Substitutions in an antibody against a DUF4258 domain

The target was a DUF4258 domain-containing protein from Sphingobacteriaceae, possibly one domain of a longer chain. The antibody Fv was modelled against a site made largely of strands, with adjoining loops and the C-terminal end. All structures and effects described here were predicted by computation, and none was measured experimentally.

Target sequence: MDFIFSNHALQQINLRNISSKTVERIMENTDQILKQENKLIYQSLIRGDDKDYLIRIFVNHLVDPAVIITAYKTSKINKYL

Starting antibody: VH: EVQLVESGGGLVQPGGSLRLSCAASGFTISSNNMHWVRQAPGKGLEWVGLILHSSGRTIYDPKFQDRATISADNSKNTAYLQMNSLRAEDTAVYYCARDLFPYRLYWGQGTLVTVSS VL: DIQMTQSPSSLSASVGDRVTITCRASRDIRDNLNWYQQKPGKAPKVLIYYADSLEEGVPSRFSGSGSGTDYTLTISSLQPEDFATYYCLQVYKFPNTFGQGTKVEIK

Folding the sequences together gives this model.
Amino acid sequence: MDFIFSNHALQQINLRNISSKTVERIMENTDQILKQENKLIYQSLIRGDDKDYLIRIFVNHLVDPAVIITAYKTSKINKYL
Amino acid sequence: EVQLVESGGGLVQPGGSLRLSCAASGFTISSNNMHWVRQAPGKGLEWVGLILHSSGRTIYDPKFQDRATISADNSKNTAYLQMNSLRAEDTAVYYCARDLFPYRLYWGQGTLVTVSS
Amino acid sequence: DIQMTQSPSSLSASVGDRVTITCRASRDIRDNLNWYQQKPGKAPKVLIYYADSLEEGVPSRFSGSGSGTDYTLTISSLQPEDFATYYCLQVYKFPNTFGQGTKVEIK
């Protein structure tokens, strides 16, 4: 799936210390794609220095190219896996 | 063409162990989550677990957590399911499945495991 | 774990009948539900993904609907080749869990 970042997504990943390269890598090769309302959530486990994190990427797939709306990372892995 | 071929089934005594193989062709298992699902004769489908391709992390249904191990050998393009402490209720056809996004499982033909004295 | 309760466990219907199979999840699964068809002696194959998306090559008489905890597979006009067992699978959380299955028999 071809995709682009929204300006909001670029701002949010910068604030959350998630590199755009990490987001792009997950979009290319993800652990899961979940549906929520009219969006897809691409999510993958990433091993951090201290602990594992789940990165969740929200995508508007109803447009072409698809638009990355936002992304965040969480240590609450069991809540979402 | 894409194929999944399970092997390693057969007759095993209670308390025994076995290792099932899932040889893949037409795609690379390092790019796909690989699932194991079983079906006892005349019964429904039961998810055993998977290996996540990106991290190599494995996730199991809790009922198998302490006696199942899923692994992959990327150089042989093969996934494995090791089962220990087998019981009669583990008698089933065991399928491997390729997870084709979004969550569309494509299955092999299965291999029968019979646990009996 | 998320339990999937599928009903009915079996049904008999005539060619041309409308058939409805339901799955109920023990919690909201946000449309992350797939439907599989399994014919005797064969591996299952996917019919519907994300509750209502039809897999390529699957006849349009198959449809999926529902949201939240309640999901339905409908066969609008049953054909002889639709004699099979049907399963739902929730793919929202691990462990992924199947419904018990619905065996569709033709009268």
């Amino acid at each position: 799936m071809d995709f682009i970042f929204s300006n909001h997504a670029l701002q949010q990943i910068n604030l959350r210390n998630i590199s755009s390269k990490t987001v792009e890598r997950i979009m290319e090769n993800t652990d899961q794609i979940l549906k929520q309302e009219n969006k897809l959530i691409y999510q993958s486990l990433i091993r951090g220095d201290d602990k594992d994190y789940l990165i969740r990427i929200f995508v508007n797939h109803l447009v072409d190219p698809a638009v990355i709306i936002t992304a965040y990372k969480t240590s609450k892995i069991n809540k979402y896996l | 063409e894409v194929q999944l071929v399970e092997s390693g089934g057969g007759l095993v005594q209670p308390g025994g162990s076995l290792r099932l193989s899932c040889a893949a062709s037409g795609f690379t298992i390092s790019s796909n989550n690989m699932h194991w699902v079983r079906q006892a004769p005349g019964k429904g489908l039961e998810w055993v677990g998977l290996i996540l391709h990106s991290s190599g992390r494995t996730i199991y249904d809790p009922k198998f957590q302490d006696r199942a191990t899923i692994s992959a050998d990327n150089s042989k393009n093969t996934a494995y399911l090791q089962m220990n402490s087998l019981r009669a209720e583990d008698t089933a056809v065991y399928y491997c499945a390729r997870d084709l996004f979004p969550y569309r499982l494509y299955w092999g033909q299965g291999t029968l495991v019979t646990v009996s004295s | 774990d998320i339990q999937m309760t599928q009903s009915p466990s079996s049904l008999s219907a005539s060619v041309g009948d409308r058939v409805t199979i339901t799955c109920r999840a023990s919690r909201d699964i946000r449309d992350n539900l797939n439907w599989y068809q399994q014919k005797p002696g064969k591996a299952p194959k996917v019919l519907i993904y994300y509750a209502d998306s039809l897999e390529e090559g699957v006849p349009s008489r198959f449809s999926g609907s529902g949201s939240g905890t309640d999901y339905t597979l409908t066969i609008s006009s049953l054909q002889p080749e639709d004699f099979a067992t049907y399963y739902c699978l929730q793919v929202y959380k691990f462990p992924n869990t199947f419904g018990q299955g619905t065996k569709v028999e033709i009268k």

Positions are numbered sequentially along each chain. The starting antibody served as the current lead until a mutant surpassed it.

1. The first mutant changed light-chain D to N at position 31, N to S at 32 and F to N at 94. Light-chain D31 had grazed target K35, N32 had packed on target L34 and K35 and hydrogen-bonded to the latter's backbone, and F94 had rested on target Q32 and L81. The predicted effect was strongly negative. No reliable pose emerged, so the damage could not be traced to one substitution.

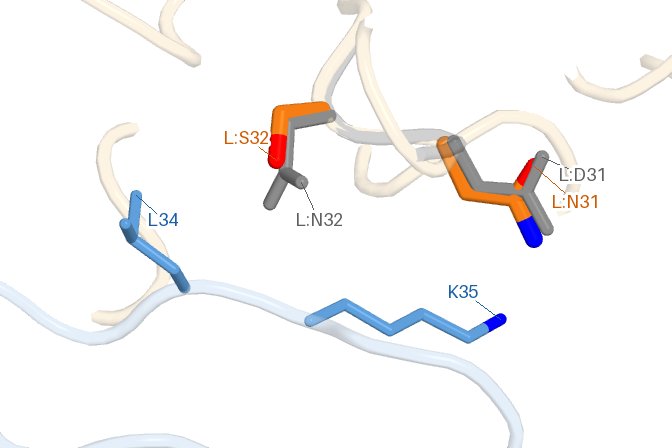
Light-chain N32S and D31N overlaid on the earlier pose near target L34 and K35, with old side chains gray, new ones orange and target residues blue. In every panel, a dashed line is a polar contact in that particular model; the text counts only contacts that most of the models share.

2. Heavy-chain L to Y at position 52, which had packed on target D31, was combined with light-chain N to L at 32 and F to Y at 94, whose contacts were described above. The result was a large negative predicted effect. The pose changed: heavy-chain Y52 met target N29, light-chain L32 only brushed the target, and light-chain Y94 had no lasting contact.

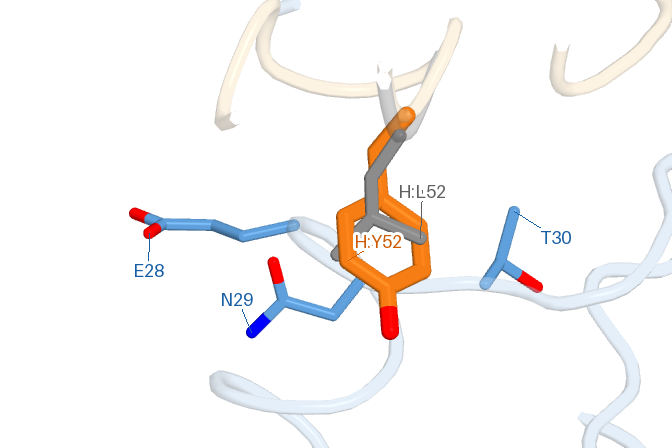
Heavy-chain L52Y near target E28, N29 and T30, with the old binder overlaid on the new pose.

3. Heavy-chain R to Y at position 57 and Y to F at 103 accompanied light-chain Y to V at 92. Heavy-chain R57 had packed on target L45 and formed a salt bridge with target D52, but lay near the like-charged target R47. Heavy-chain Y103 had touched target Q32, and light-chain Y92 had skimmed target L34. The predicted effect was positive, and this mutant became the current lead. Heavy-chain Y57 retained its packing, F103 made no steady contact, and the S55 backbone gained a hydrogen bond to target R47. Relief of repulsion may have helped, although no substitution was isolated.

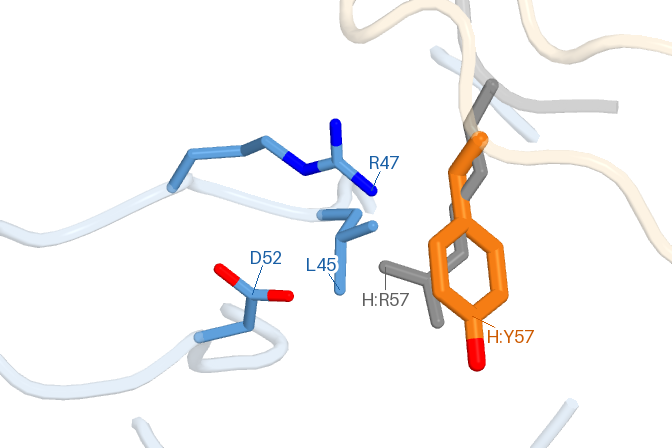
Heavy-chain R57Y with target L45, R47 and D52.

4. Heavy-chain P to D at position 102 joined light-chain D to E at 31 and N to F at 32. The proline had grazed target I33, while the light-chain pair held target K35 through a salt bridge and a hydrogen bond to its backbone. The predicted effect was sharply negative. No dependable pose was found, leaving the cause uncertain, though phenylalanine could not have supplied asparagine's side-chain hydrogen bond.

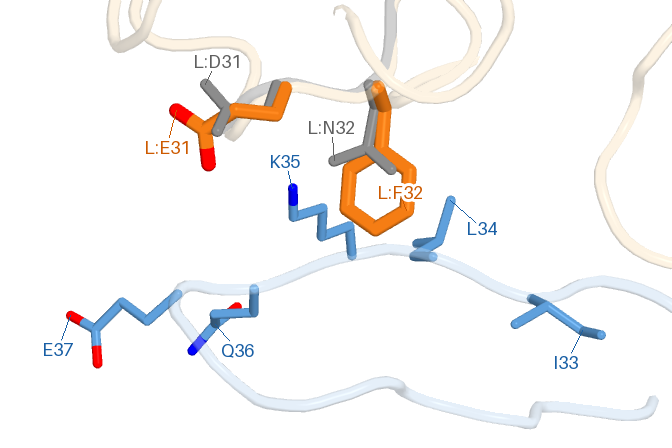
Light-chain N32F and D31E overlaid on the earlier pose beside target residues I33 to E37.

5. The single substitution P to R at light-chain position 95 replaced a residue with no steady target contact. Its predicted effect was positive, making this the current lead. The arginine packed on target L81, heavy-chain S31 and S54 gained hydrogen bonds, and light-chain K93 lost two. The longer side chain probably helped by reaching the target's end, though removing proline may also have relaxed the loop.

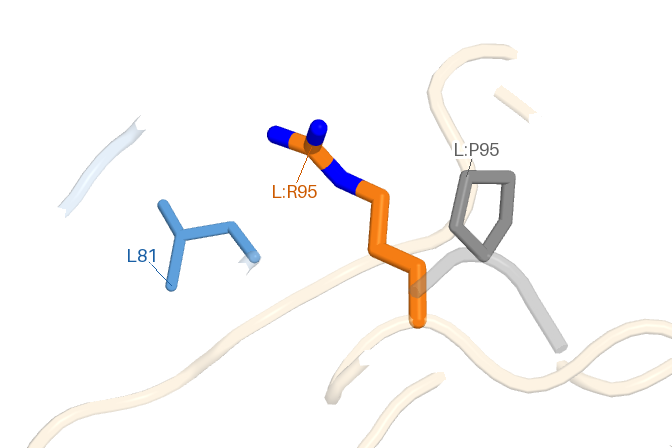
Light-chain P95R with target L81.

6. Light-chain R to K at position 95 revisited that contact with target L81. The predicted effect was neutral, and arginine stayed. Lysine packed on the same residue, suggesting that either long, basic side chain served.

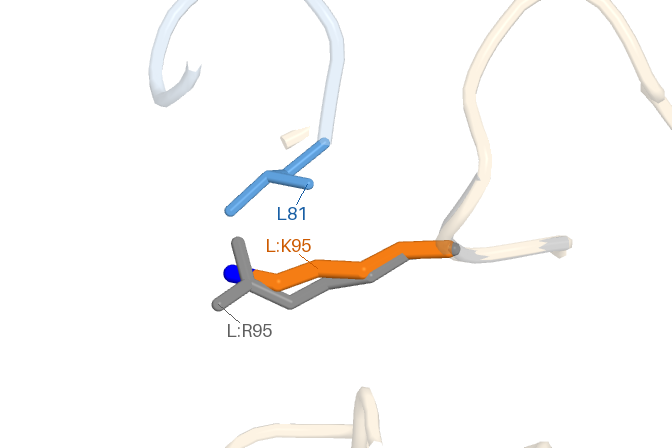
Light-chain R95K with target L81.

7. Heavy-chain P to Y at position 102 replaced the proline that grazed target I33. Little changed in the prediction, so the current lead stood. Tyrosine merely brushed target L40, and heavy-chain F101 lost some packing. The ring apparently found no useful surface.

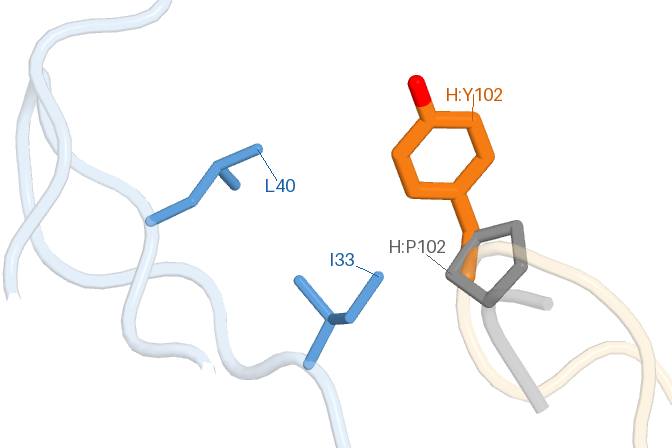
Heavy-chain P102Y with target I33 and L40.

8. Light-chain R to F at position 30 altered a residue that both packed on and hydrogen-bonded to target Q36. This had a neutral predicted effect and was not adopted. Phenylalanine preserved only the packing, implying that the hydrogen bond was dispensable.

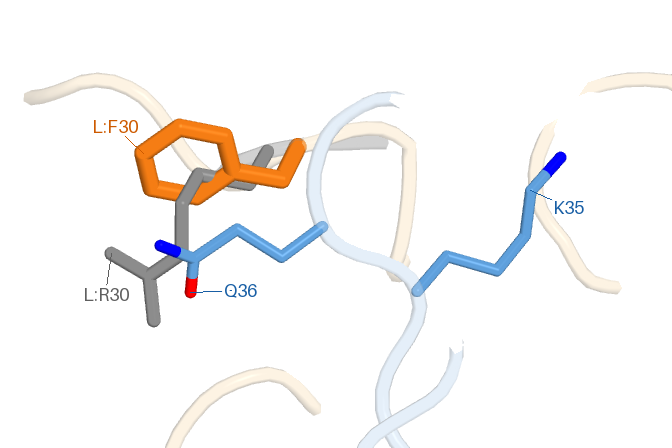
Light-chain R30F with target K35 and Q36.

9. Heavy-chain S to T at position 31 was paired with light-chain F to D at 94. The serine's backbone had bonded to target N29. The phenylalanine had packed on target D31, Q32, L54 and L81 and shared a backbone hydrogen bond with target Y80. The predicted effect proved strongly negative. Threonine only skimmed target N29, while aspartate bonded to target Q32 and kept packing only on target L81. A small charged group in this partly hydrophobic spot was the likelier cause.

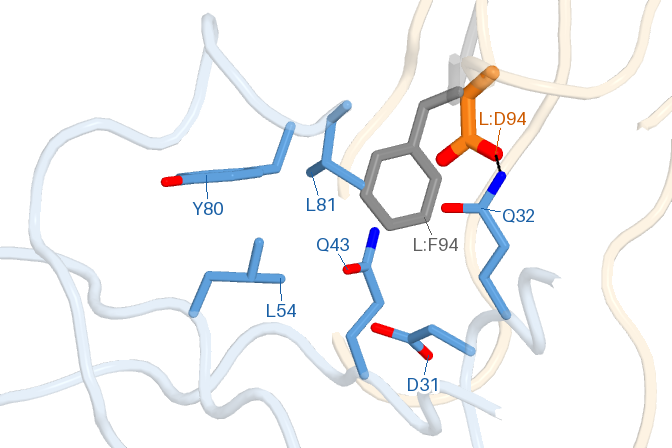
Light-chain F94D with target D31, Q32, L54, Y80 and L81.

10. Heavy-chain I to A at position 59 came with light-chain Y to M at 50 and V to Y at 91. The isoleucine had packed on target L81, and the valine's backbone had bonded to target Q32. The old tyrosine had bonded to the backbone of target I33 and packed on target I33, K35 and L40. On balance the predicted effect was neutral, and none was retained. Alanine and methionine made reduced contacts, perhaps offset by light-chain Y91 packing on target L34.

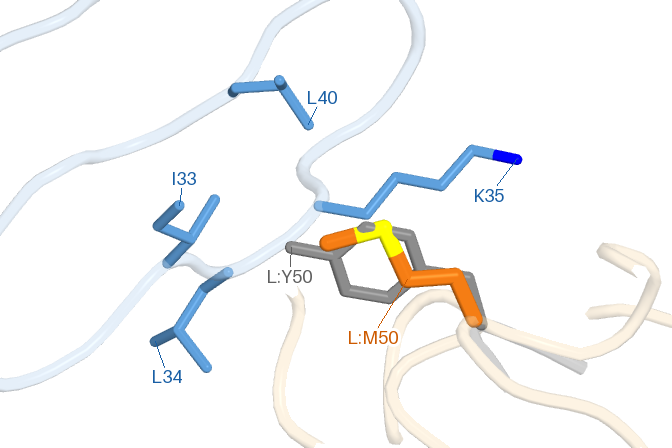
Light-chain Y50M with target I33, L34, K35 and L40.

11. Heavy-chain Y to D at position 57 and light-chain K to Y at 93 were made together. The old tyrosine had rested on target L45, and the lysine had packed on target L81 and bonded to the backbone of target K79. A negative effect was predicted. Heavy-chain D57 gave up its packing and sat near the like-charged target D52, while light-chain Y93 kept its packing without the hydrogen bond. Either change could have been responsible.

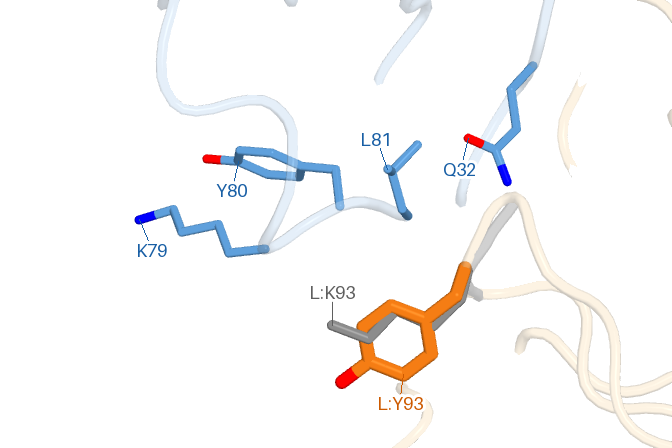
Light-chain K93Y with target Q32, K79, Y80 and L81.

12. Heavy-chain G to L at position 56 added a side chain where glycine had just reached target R47. The predicted effect was negligible, and glycine remained. Leucine made no persistent contact, which probably explained the indifference.

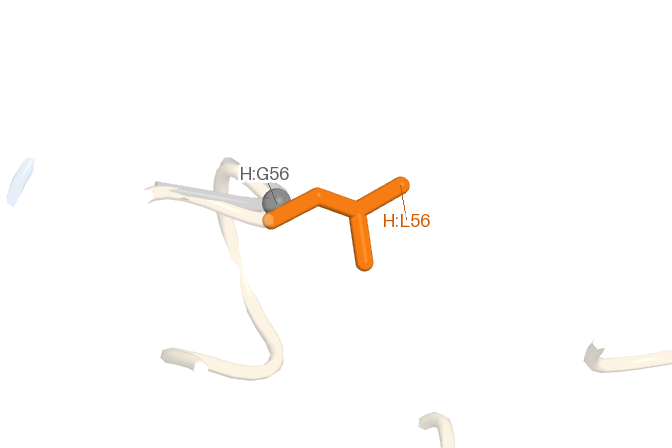
Heavy-chain G56L, with no target residue close enough to be drawn.

13. Light-chain F to Y at position 94 was now made alone, at the ring lying against target D31, Q32, L54 and L81. The predicted effect was neutral, leaving the current lead in place. Tyrosine kept these contacts and the backbone bond to target Y80, and also reached target L45. This substitution by itself was therefore an unlikely explanation for mutant 2.

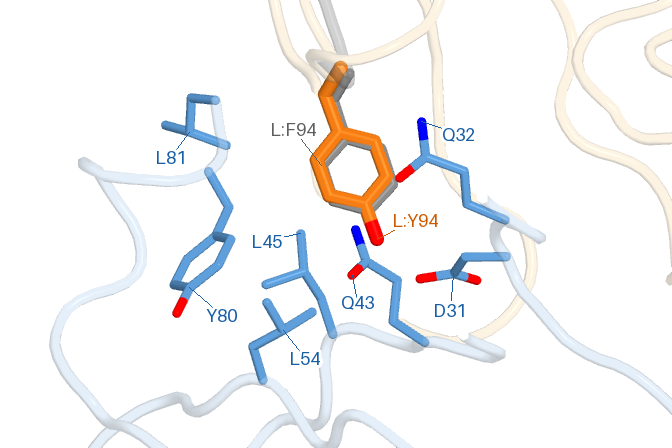
Light-chain F94Y with target D31, Q32, L45, L54, Y80 and L81.

14. Heavy-chain F to L at position 103 removed a ring that had come to pack on target Q32. No appreciable effect was predicted, and phenylalanine was kept. Leucine lacked steady contact, so that packing seemed to contribute little.

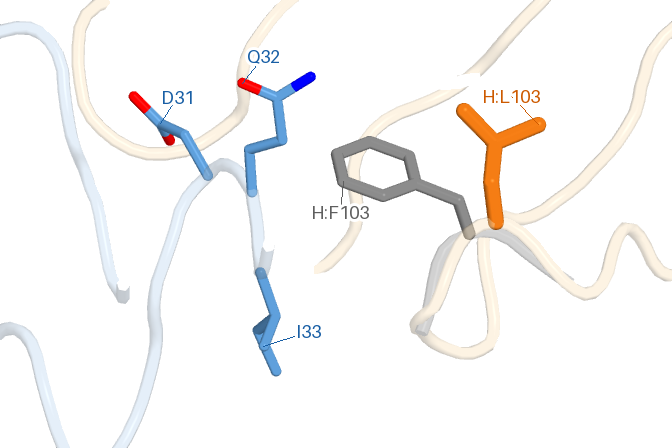
Heavy-chain F103L with target D31, Q32 and I33.

15. Heavy-chain L to N at position 100 was combined with light-chain V to T at 91. The leucine had made no lasting contact, and the valine's backbone had bonded to target Q32. The predicted effect was positive, and the mutant became the current lead. Asparagine also stayed off the target and threonine only grazed it, but heavy-chain F103 now packed on target T30, D31 and I33 as well. The benefit may have come indirectly from resettled loops, since the new residues' own contacts did not explain it.

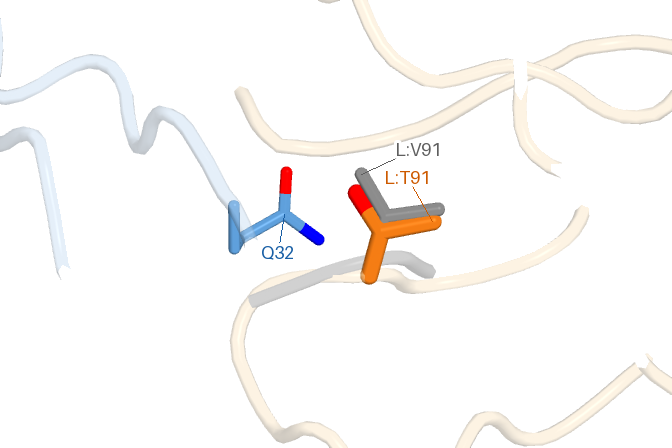
Light-chain V91T with target Q32.

16. Heavy-chain S to R at position 31, then scarcely touching target N29, accompanied light-chain N to I at 32 and F to Y at 94. The asparagine still held target L34 and K35, and the phenylalanine had added target Q43 to its contacts. Here the predicted effect was negative. Arginine gained a salt bridge with target E28, but isoleucine lost the bond to the target K35 backbone, and tyrosine lost some packing and the bond to target Y80. Since this tyrosine had been tolerated alone, suspicion fell more on the isoleucine, without proof.

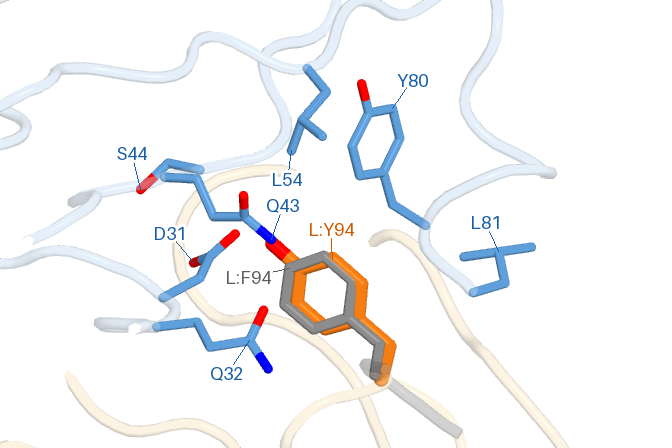
Light-chain F94Y with target D31, Q32, Q43, L54, Y80 and L81.

17. Light-chain F to L at position 94 replaced the ring that spanned target D31, Q32, Q43, L54 and L81. The predicted effect was negative. Leucine reached only target Q32 and L81, and the backbone bond to target Y80 disappeared. Hydrophobicity alone seemed insufficient without the breadth of an aromatic ring.

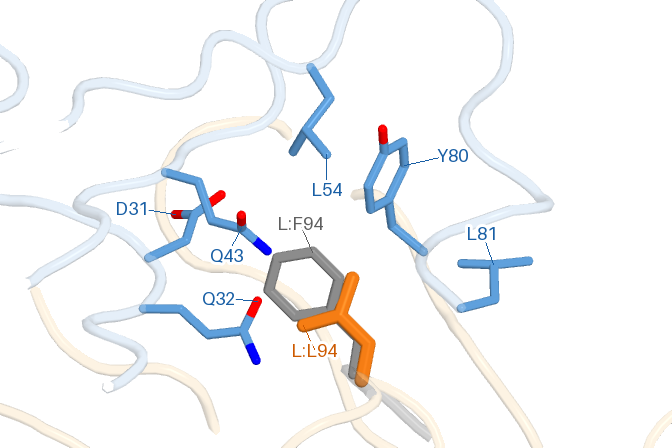
Light-chain F94L with target D31, Q32, Q43, L54, Y80 and L81.

18. Heavy-chain H to L at position 53 joined light-chain R to S at 30 and V to Y at 92. The histidine had packed on target N29 and bonded to the backbone of target T30. The arginine had held target Q36 close to the like-charged target R56, and the valine had skimmed target L34. The combination had a neutral predicted effect and was set aside. All three new residues made faint contact at most, so the lost interactions were perhaps minor or balanced by reduced repulsion.

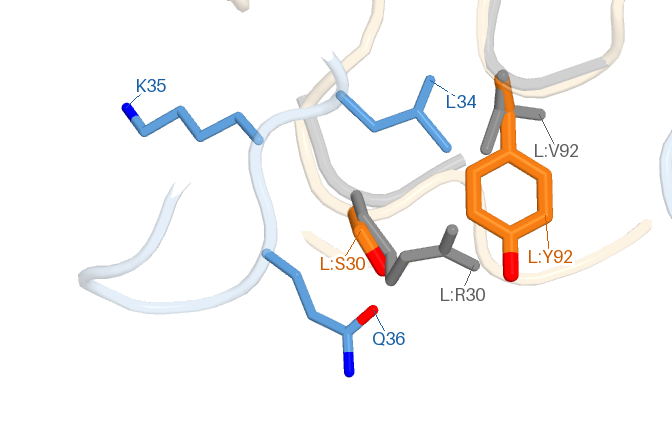
Light-chain R30S and V92Y with target L34, K35 and Q36.

The best design was mutant 15, with a confidently modelled interface and a large positive predicted effect relative to the start. It carried heavy-chain R57Y, L100N and Y103F and light-chain V91T, Y92V and P95R.

Final antibody: VH: EVQLVESGGGLVQPGGSLRLSCAASGFTISSNNMHWVRQAPGKGLEWVGLILHSSGYTIYDPKFQDRATISADNSKNTAYLQMNSLRAEDTAVYYCARDNFPFRLYWGQGTLVTVSS VL: DIQMTQSPSSLSASVGDRVTITCRASRDIRDNLNWYQQKPGKAPKVLIYYADSLEEGVPSRFSGSGSGTDYTLTISSLQPEDFATYYCLQTVKFRNTFGQGTKVEIK

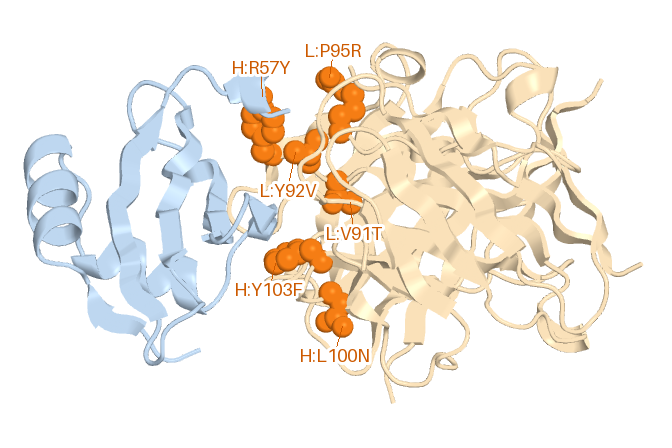
The final complex, with the target pale blue, the antibody pale orange and side chains that differ from the start as orange spheres.

The predictions favored an aromatic ring, F or Y, at light-chain position 94, between target Q32, L54 and L81; leucine and a mutant with aspartate fared worse. They also favored R or K over proline at light-chain 95, although arginine was not among the main final contacts. Light-chain N32, bonded to the target K35 backbone, appeared worth keeping: every mutant replacing it lost ground, though always alongside other substitutions. At heavy-chain 57, between oppositely charged target R47 and D52, the combined mutants pointed toward an uncharged residue packing on target L45 and away from either charge. Heavy-chain N33, L52 and S54 held target D31, and light-chain D31 paired with target K35, but their individual worth was not established. Light-chain 30 and heavy-chain 56, 102 and 103 each tolerated a single substitution, without predicted gain.